Antibody mutations against a Streptomyces DUF4129 domain-containing protein

The antibody Fv studied here covers a mostly helical surface of this protein, where lysine and arginine side chains lie among alanines, leucines and cysteines. All structures are computed, and each mutation's effect comes from comparing predicted complexes, with nothing measured.

Target: MALLLRALEEALCRYWQGRKPQLARCPPHAQALCLESYADPDTARRWSATWAGLSRACHYHGYELAPTHAELCAWRDDVERVIGALAPRTR

Starting antibody: VH: EVKLLESGPGLVQPSQTLSLTCTVSGFSLEYSLISWVRQPPGKGLEWIAAIIDDEDEFYNSALKSRLSINRDTSKSQVFLKMNSLQTEDTAIYFCTRDEDYQPGLYWGPGTMVTVSS VL: DIQMTQSPPSLSASLGDKVTITCQASQDIFGNLAWYQQKPGKAPRQLIRYASELALGTPSRFSGSGSGRDFSFSISNVASEDIASYYCLQHLSKLTFGAGTKLEIK

Backbone model:
Amino acid sequence: MALLLRALEEALCRYWQGRKPQLARCPPHAQALCLESYADPDTARRWSATWAGLSRACHYHGYELAPTHAELCAWRDDVERVIGALAPRTR
Amino acid sequence: EVKLLESGPGLVQPSQTLSLTCTVSGFSLEYSLISWVRQPPGKGLEWIAAIIDDEDEFYNSALKSRLSINRDTSKSQVFLKMNSLQTEDTAIYFCTRDEDYQPGLYWGPGTMVTVSS
Amino acid sequence: DIQMTQSPPSLSASLGDKVTITCQASQDIFGNLAWYQQKPGKAPRQLIRYASELALGTPSRFSGSGSGRDFSFSISNVASEDIASYYCLQHLSKLTFGAGTKLEIK
Repeated sequence: MALLLRALEEALCRYWQGRKPQLARCPPHAQALCLESYADPDTARRWSATWAGLSRACHYHGYELAPTHAELCAWRDDVERVIGALAPRTR
Repeated sequence: EVKLLESGPGLVQPSQTLSLTCTVSGFSLEYSLISWVRQPPGKGLEWIAAIIDDEDEFYNSALKSRLSINRDTSKSQVFLKMNSLQTEDTAIYFCTRDEDYQPGLYWGPGTMVTVSS
Repeated sequence: DIQMTQSPPSLSASLGDKVTITCQASQDIFGNLAWYQQKPGKAPRQLIRYASELALGTPSRFSGSGSGRDFSFSISNVASEDIASYYCLQHLSKLTFGAGTKLEIK
């Protein structure tokens, strides 16, 4: 859970370092809000949705219940898809 | 300590332009998300604009044609301009800052703007 | 912009009652919903974030639930200090408040 959240945060940070480094130092919500304009709108929506789900599950007052294996796999797949969409593209 | 303080003209006439200033302290304006939120007397809250930097400005779609948001990081100030004022623009105008790690807001005390002949 | 439809616009309750306020978003907001309390003459105070997480200092009689587009906020055992207006706020994208619910005590 916490590792997936960090992976998502790092991917967004790397995205901005390659384009507009000053945004990488802004809060995650500010970075995500800008992402709607700079990337594919579906990618920005996925990032924000996945971030909120993981943050609720992990941060401070996160769920006391452990996620099922199926839920963990679904979140991992979502994180990997978003990271792939944010990665630098060759050519 | 995070602080935000709004200042404005108080009373303005219809068709004029509103100019509001939010003066901040206790945080770096350069890396902050600052918003303006208004509340007409006896009515609800309405988010109207936000700024992250000079290239990343966001507006309530219904008001966008009349709004401009800017900042001066050297003065720790954020500015809101609203053209073509109407009596319906009478409201308390709040300046807010997003928290760094949680989806929360720091609020200023607000400044009252009355649009009246 | 994402619209938030909040109801009811006003509520009247007796001390000790449970009250429920609802918000519906115009699209899926993936749990990016907060609830705010505003007392007369004051700035709003966040009570709940991420639909159901109590903000620091929020009494346990406040609760939130919901997902997708449909969200609820409840106050159990309503007290006189709960006289206020209540707003939902979506925080997925550009912020949008619900129209508000004014709570009065009979």

Numbering runs sequentially along each chain. Antibody residues are marked heavy or light; all others belong to the target. Each variant is built on the reference, the best design so far.

Q: Light Ser93, in CDR-L3, hydrogen-bonds to Glu36. Does light Ser93Phe improve predicted binding over the starting design?

A: No, predicted binding declines. The ring rests against Leu33 and Glu36, but the hydrogen bond goes, and light Phe30 leaves Arg45. A bulky aromatic probably fits poorly here.

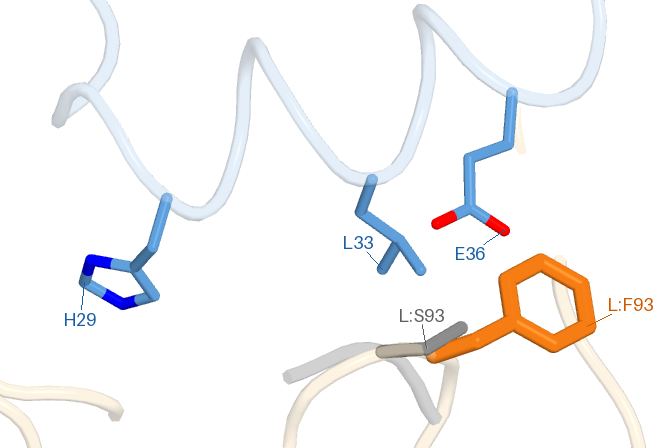
Light Ser93Phe near His29, Leu33 and Glu36, with the old side chain gray, the new one orange and target residues blue. In every panel, a dashed line is a polar contact in that particular model; a bond that most other predictions lack is treated as absent in the text.

Q: Heavy Phe58 lies against Leu33 and Cys34, heavy Asp98 hydrogen-bonds to His29, and light Leu95 has no steady contact. What is the verdict on heavy Phe58Ile/heavy Asp98Thr/light Leu95Gln?

A: Unfavorable, with much weaker predicted binding. The antibody cannot be placed reliably, so contacts offer no explanation. Losing the aromatic ring may contribute, but no mutation is isolated.

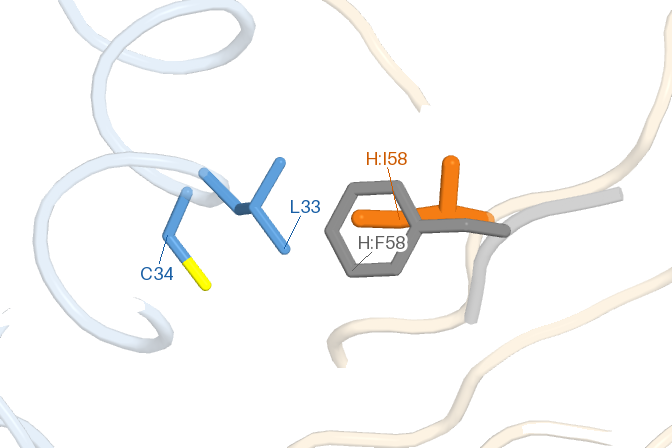
Heavy Phe58Ile beside Leu33 and Cys34.

Q: Heavy Asp53 forms a salt bridge with Lys20, and light Tyr50 covers Ala52, Ser55 and Arg56. Is heavy Asp53Asn/light Tyr50Arg favorable or unfavorable?

A: Neither; it looks neutral in the prediction. The asparagine only grazes Lys20 and Leu23, and the arginine retains just Arg56. Heavy Glu55 and heavy Asp56 also pair with Lys20, which may cushion the lost charge.

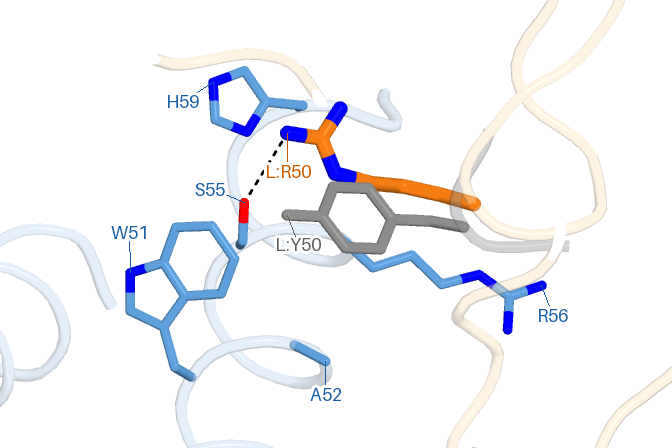
Light Tyr50Arg near Ala52, Ser55 and Arg56.

Q: Heavy Tyr31 touches Gln22, Arg25 and Cys26 and hydrogen-bonds to Arg25. Heavy Phe58 covers Leu33 and Cys34, while light Leu54 makes no lasting contact. Does heavy Tyr31Leu/heavy Phe58Gly/light Leu54Lys bind better?

A: No, predicted binding falls sharply, and no trustworthy pose emerges. Stripping aromatic rings from both CDR-H1 and CDR-H2 is a plausible cause, though the blame cannot be divided.

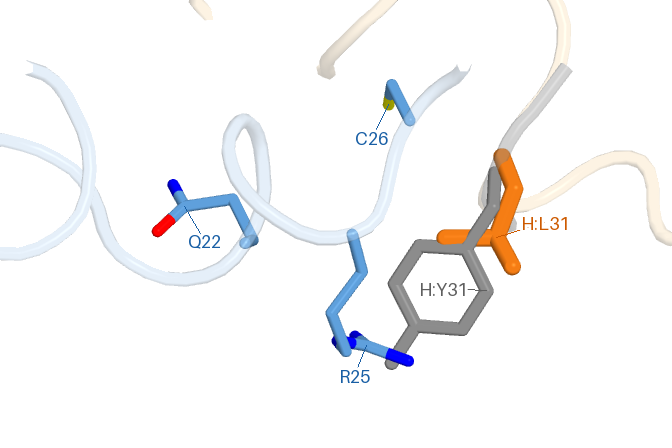
Heavy Tyr31Leu beside Gln22, Arg25 and Cys26.

Q: Heavy Gln102 has no steady contact, light Tyr50 sits on Ala52, Ser55 and Arg56, and light Leu92 brushes Ser48. How does heavy Gln102Asp/light Tyr50Phe/light Leu92Ile fare?

A: Favorably: predicted binding is stronger, and this becomes the reference. Light Phe50 meets Trp51 and Ala52, light Ile92 settles against Ser48, and heavy Asp102 stays clear of the target. Heavy Tyr101 gains a hydrogen bond to Glu9 and contact with Pro28 and Trp47, while light Ser93 loses its bond to Glu36. Better nonpolar packing may explain the gain, which belongs to the mutations jointly.

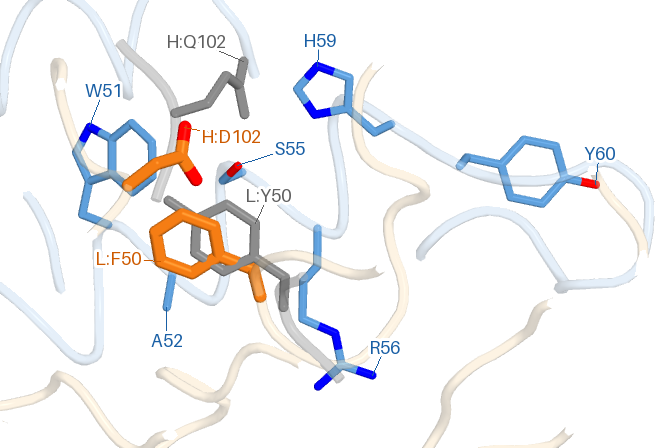
Light Tyr50Phe and heavy Gln102Asp, with Trp51, Ala52, Ser55 and Arg56.

Q: Light Gln27, in CDR-L1, just reaches Arg45. Does light Gln27Asp help or hurt?

A: Neither, by the prediction. The aspartate finds no steady partner, probably being too short to pair with Arg45. Heavy Tyr101 loses a hydrogen bond to Trp51 at no evident cost.

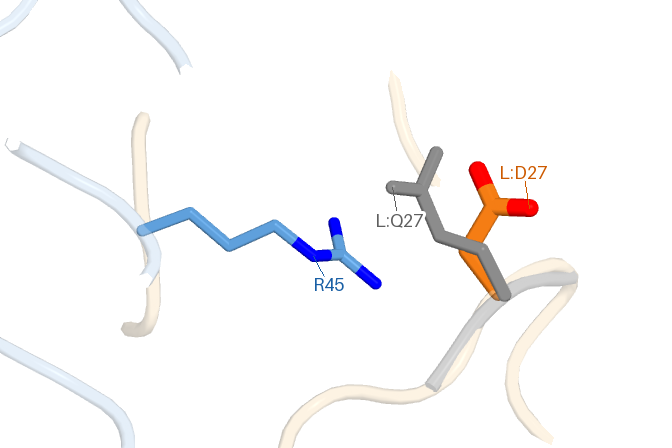
Light Gln27Asp near Arg45.

Q: Heavy Tyr101, in CDR-H3, nestles among Glu9, Pro28, Trp47 and Trp51, hydrogen-bonding to Glu9 and Trp51. Light Glu53 touches His59, and light Ser93 skims Leu33 and Glu36. Does heavy Tyr101Arg/light Glu53Arg/light Ser93Tyr improve on the reference?

A: No, predicted binding is far weaker. Heavy Arg101 forms a salt bridge with Glu9 and keeps Trp51, but leaves Pro28 and Trp47. Light Arg53 hydrogen-bonds to His59, and light Tyr93 leans on Glu36. Lost ring packing, positive charge near Arg56 and renewed bulk at light 93 could each outweigh the new bonds.

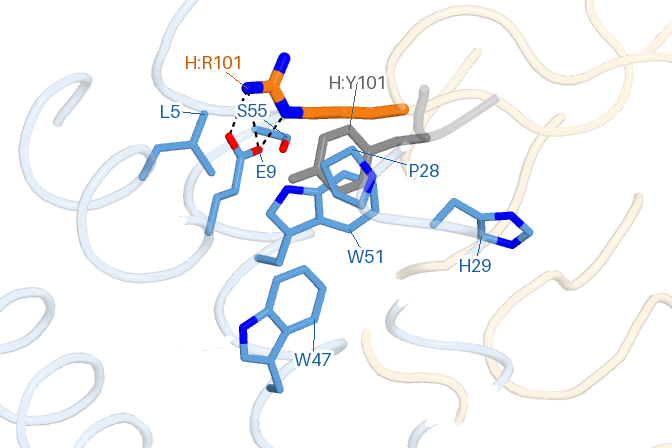
Heavy Tyr101Arg among Glu9, Pro28, Trp47 and Trp51.

Q: Heavy Tyr31 hydrogen-bonds to Arg25 and touches Cys26, light Glu53 meets His59, and light Ile92 meets Ser48. What is the verdict on heavy Tyr31Val/light Glu53Tyr/light Ile92Met?

A: Unfavorable, with weaker predicted binding. The valine still touches Arg25 and Cys26 but cannot make the hydrogen bond. Light Tyr53 shifts to Arg56 and Tyr60, and light Met92 adds Arg45. The missing bond is one possible cause.

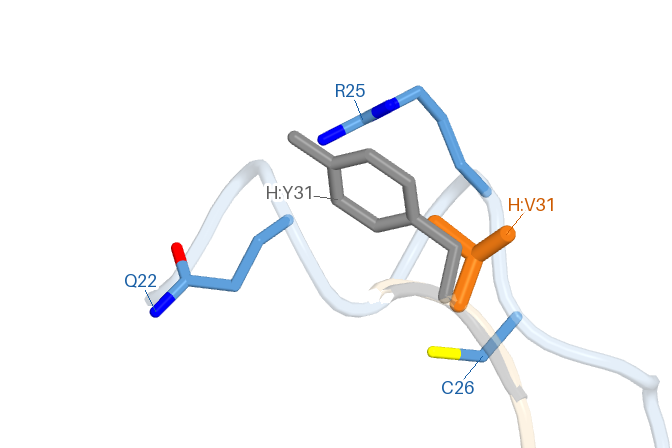
Heavy Tyr31Val beside Gln22, Arg25 and Cys26.

Q: Light Phe50 lies on Trp51 and Ala52, and light His91 is in slight contact with His29. Is light Phe50Tyr/light His91Phe favorable or unfavorable?

A: Neither; the prediction is about level. Light Tyr50 reaches Arg56 and hydrogen-bonds to Trp51, while heavy Tyr101 loses its own bond there, perhaps an even trade. Light Phe91 bonds to His29 through its backbone, which needs no particular side chain.

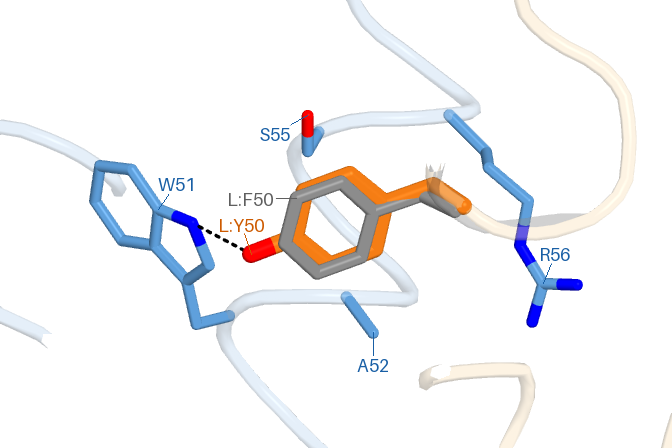
Light Phe50Tyr near Trp51, Ala52, Ser55 and Arg56.

Q: In the reference, light Ser93 only skims Leu33 and Glu36. Does light Ser93Pro strengthen binding?

A: No, predicted binding is on a par. Proline tucks against Ala32, Leu33 and Glu36 and makes a backbone hydrogen bond to His29. This spot seems to accept a compact residue more readily than an aromatic one.

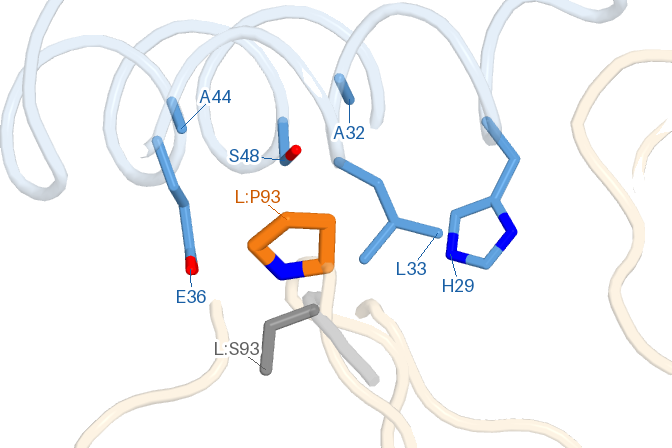
Light Ser93Pro near His29, Ala32, Leu33 and Glu36.

Q: Heavy Tyr101 contacts Glu9, Pro28, Trp47 and Trp51, and light Ala51 grazes Arg56. How does heavy Tyr101Ile/light Ala51Trp fare?

A: Unfavorably: predicted binding weakens. The isoleucine keeps Pro28 and Trp51 but gives up Trp47 and the hydrogen bonds. The tryptophan presses on Arg56, which loses its bond to the backbone of light Gly66. Either change could be responsible.

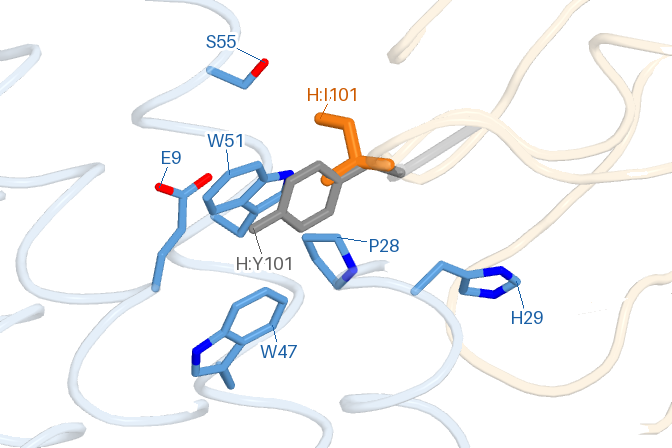
Heavy Tyr101Ile among Glu9, Pro28, Trp47 and Trp51.

Q: Light Gly31 lies at the fringe of Ala52 and Arg56, and light Ile92 rests on Ser48. Does light Gly31Ala/light Ile92Leu help or hurt?

A: Neither; it is modelled as neutral. The alanine touches Ala52, the leucine moves to Arg45, and light Ser93 regains its bond to Glu36. Such conservative changes probably just rearrange minor contacts.

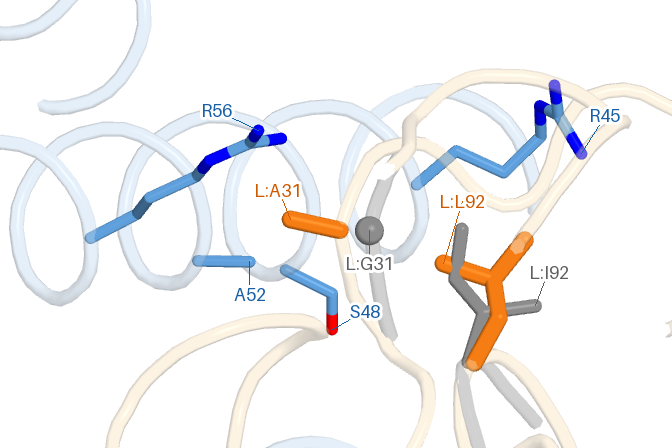
Light Ile92Leu and light Gly31Ala near Arg45, Ser48, Ala52 and Arg56.

Q: Heavy Phe58 spans Leu33 and Cys34. Does heavy Phe58Val alone improve binding?

A: No, predicted binding declines. Valine reaches only Leu33, although heavy Ile52 picks up Cys26 and Cys34. This nonpolar patch appears to need a broad side chain, consistent with the earlier variants carrying isoleucine or glycine here.

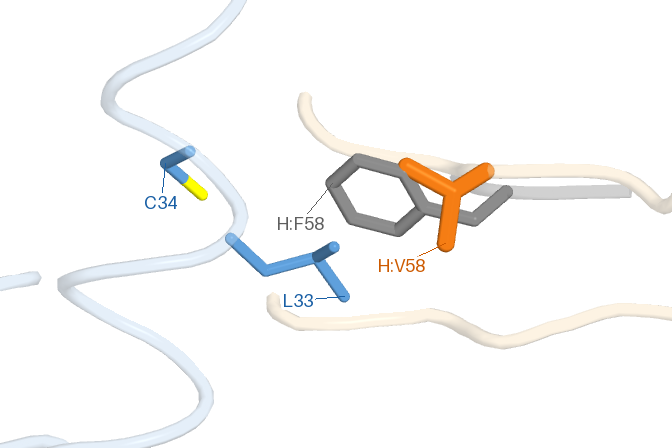
Heavy Phe58Val beside Leu33 and Cys34.

Q: Heavy Asp98 hydrogen-bonds to His29, and light Phe30 lies against Arg45 and Ala49. What is the verdict on heavy Asp98Ser/light Phe30Trp?

A: Indifferent, with no real predicted change. The serine hardly reaches Pro27 and His29, and the tryptophan keeps only Ala49. Heavy Leu33 gains contact with His29, which may compensate.

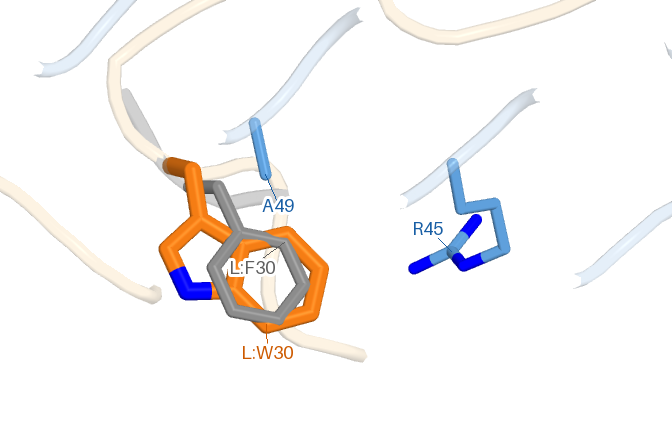
Light Phe30Trp near Arg45 and Ala49.

Q: Light Gly31 makes marginal contact with Ala52 and Arg56, and light Glu53 touches His59. Is light Gly31Gln/light Glu53Leu favorable or unfavorable?

A: Favorable in the prediction, and it becomes the reference. The glutamine lies on Ala52 and hydrogen-bonds to the backbone of Gly53. The leucine spans Arg56 and His59, and light Phe50 adds Ser55, though heavy Tyr101 loses its bond to Trp51. Together the mutations probably cover this helix more closely.

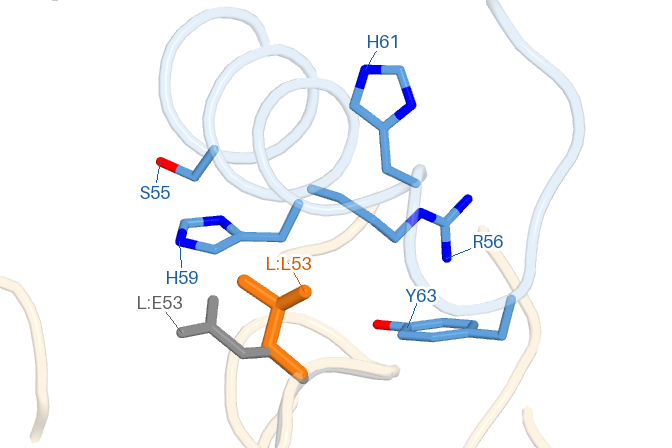
Light Glu53Leu near Ser55, Arg56 and His59.

Q: Light His91 now makes a backbone hydrogen bond to His29. Does light His91Ser improve on the reference?

A: Yes, predicted binding improves, and the mutation is kept. The backbone bond remains, heavy Leu33 closes on the target's His29 and Leu33, and heavy Asp98 meets Pro27. Some contacts go, including those of heavy Tyr31 with Cys26 and heavy Tyr101 with Glu9. Since phenylalanine brought no gain in a paired variant, a small side chain may be what lets the loops settle around His29.

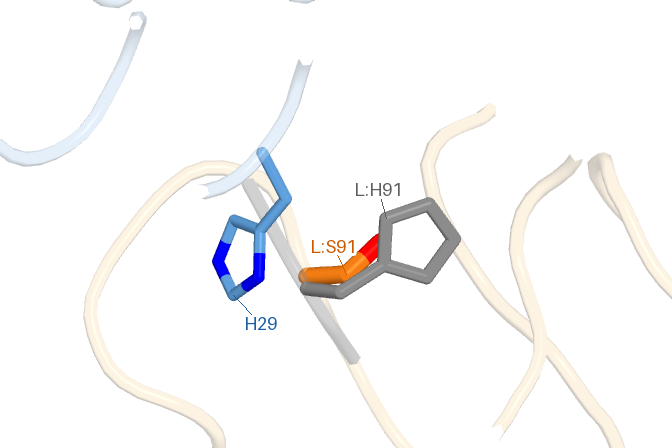
Light His91Ser beside His29.

This variant is the best overall, with a confidently modelled interface and far stronger predicted binding than the start. It carries heavy Gln102Asp and light Gly31Gln/Tyr50Phe/Glu53Leu/His91Ser/Leu92Ile.

Final antibody: VH: EVKLLESGPGLVQPSQTLSLTCTVSGFSLEYSLISWVRQPPGKGLEWIAAIIDDEDEFYNSALKSRLSINRDTSKSQVFLKMNSLQTEDTAIYFCTRDEDYDPGLYWGPGTMVTVSS VL: DIQMTQSPPSLSASLGDKVTITCQASQDIFQNLAWYQQKPGKAPRQLIRFASLLALGTPSRFSGSGSGRDFSFSISNVASEDIASYYCLQSISKLTFGAGTKLEIK

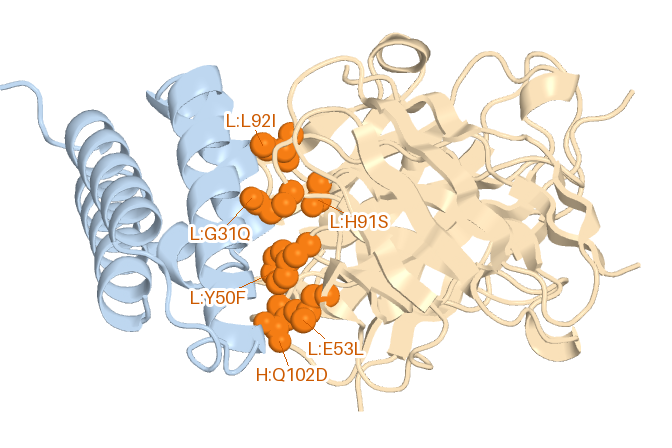
The whole final complex, with the target pale blue, the antibody pale orange and side chains that differ from the start as orange spheres.

On the heavy chain, the predictions favor phenylalanine at 58 over Leu33 and Cys34, tyrosine at 31 against Arg25, and acidic CDR-H2 residues around Lys20, although heavy Asp53 seems dispensable. Tyrosine also looks safest at heavy 101, but it was only replaced alongside other mutations and has no steady contact in the final model.

On the light chain, they favor a small residue at 91 beside His29 and a compact one at 93 near Glu36. The helical face from Arg45 to His59 suits aromatics at light 30 and 50, with glutamine at light 31 reaching the target's backbone and leucine at light 53 lying over Arg56 and His59, a pair supported only together.

The predictions argue against shrinking the heavy-chain aromatics, putting an aromatic ring at light 93, or counting on a new salt bridge to make up for lost packing.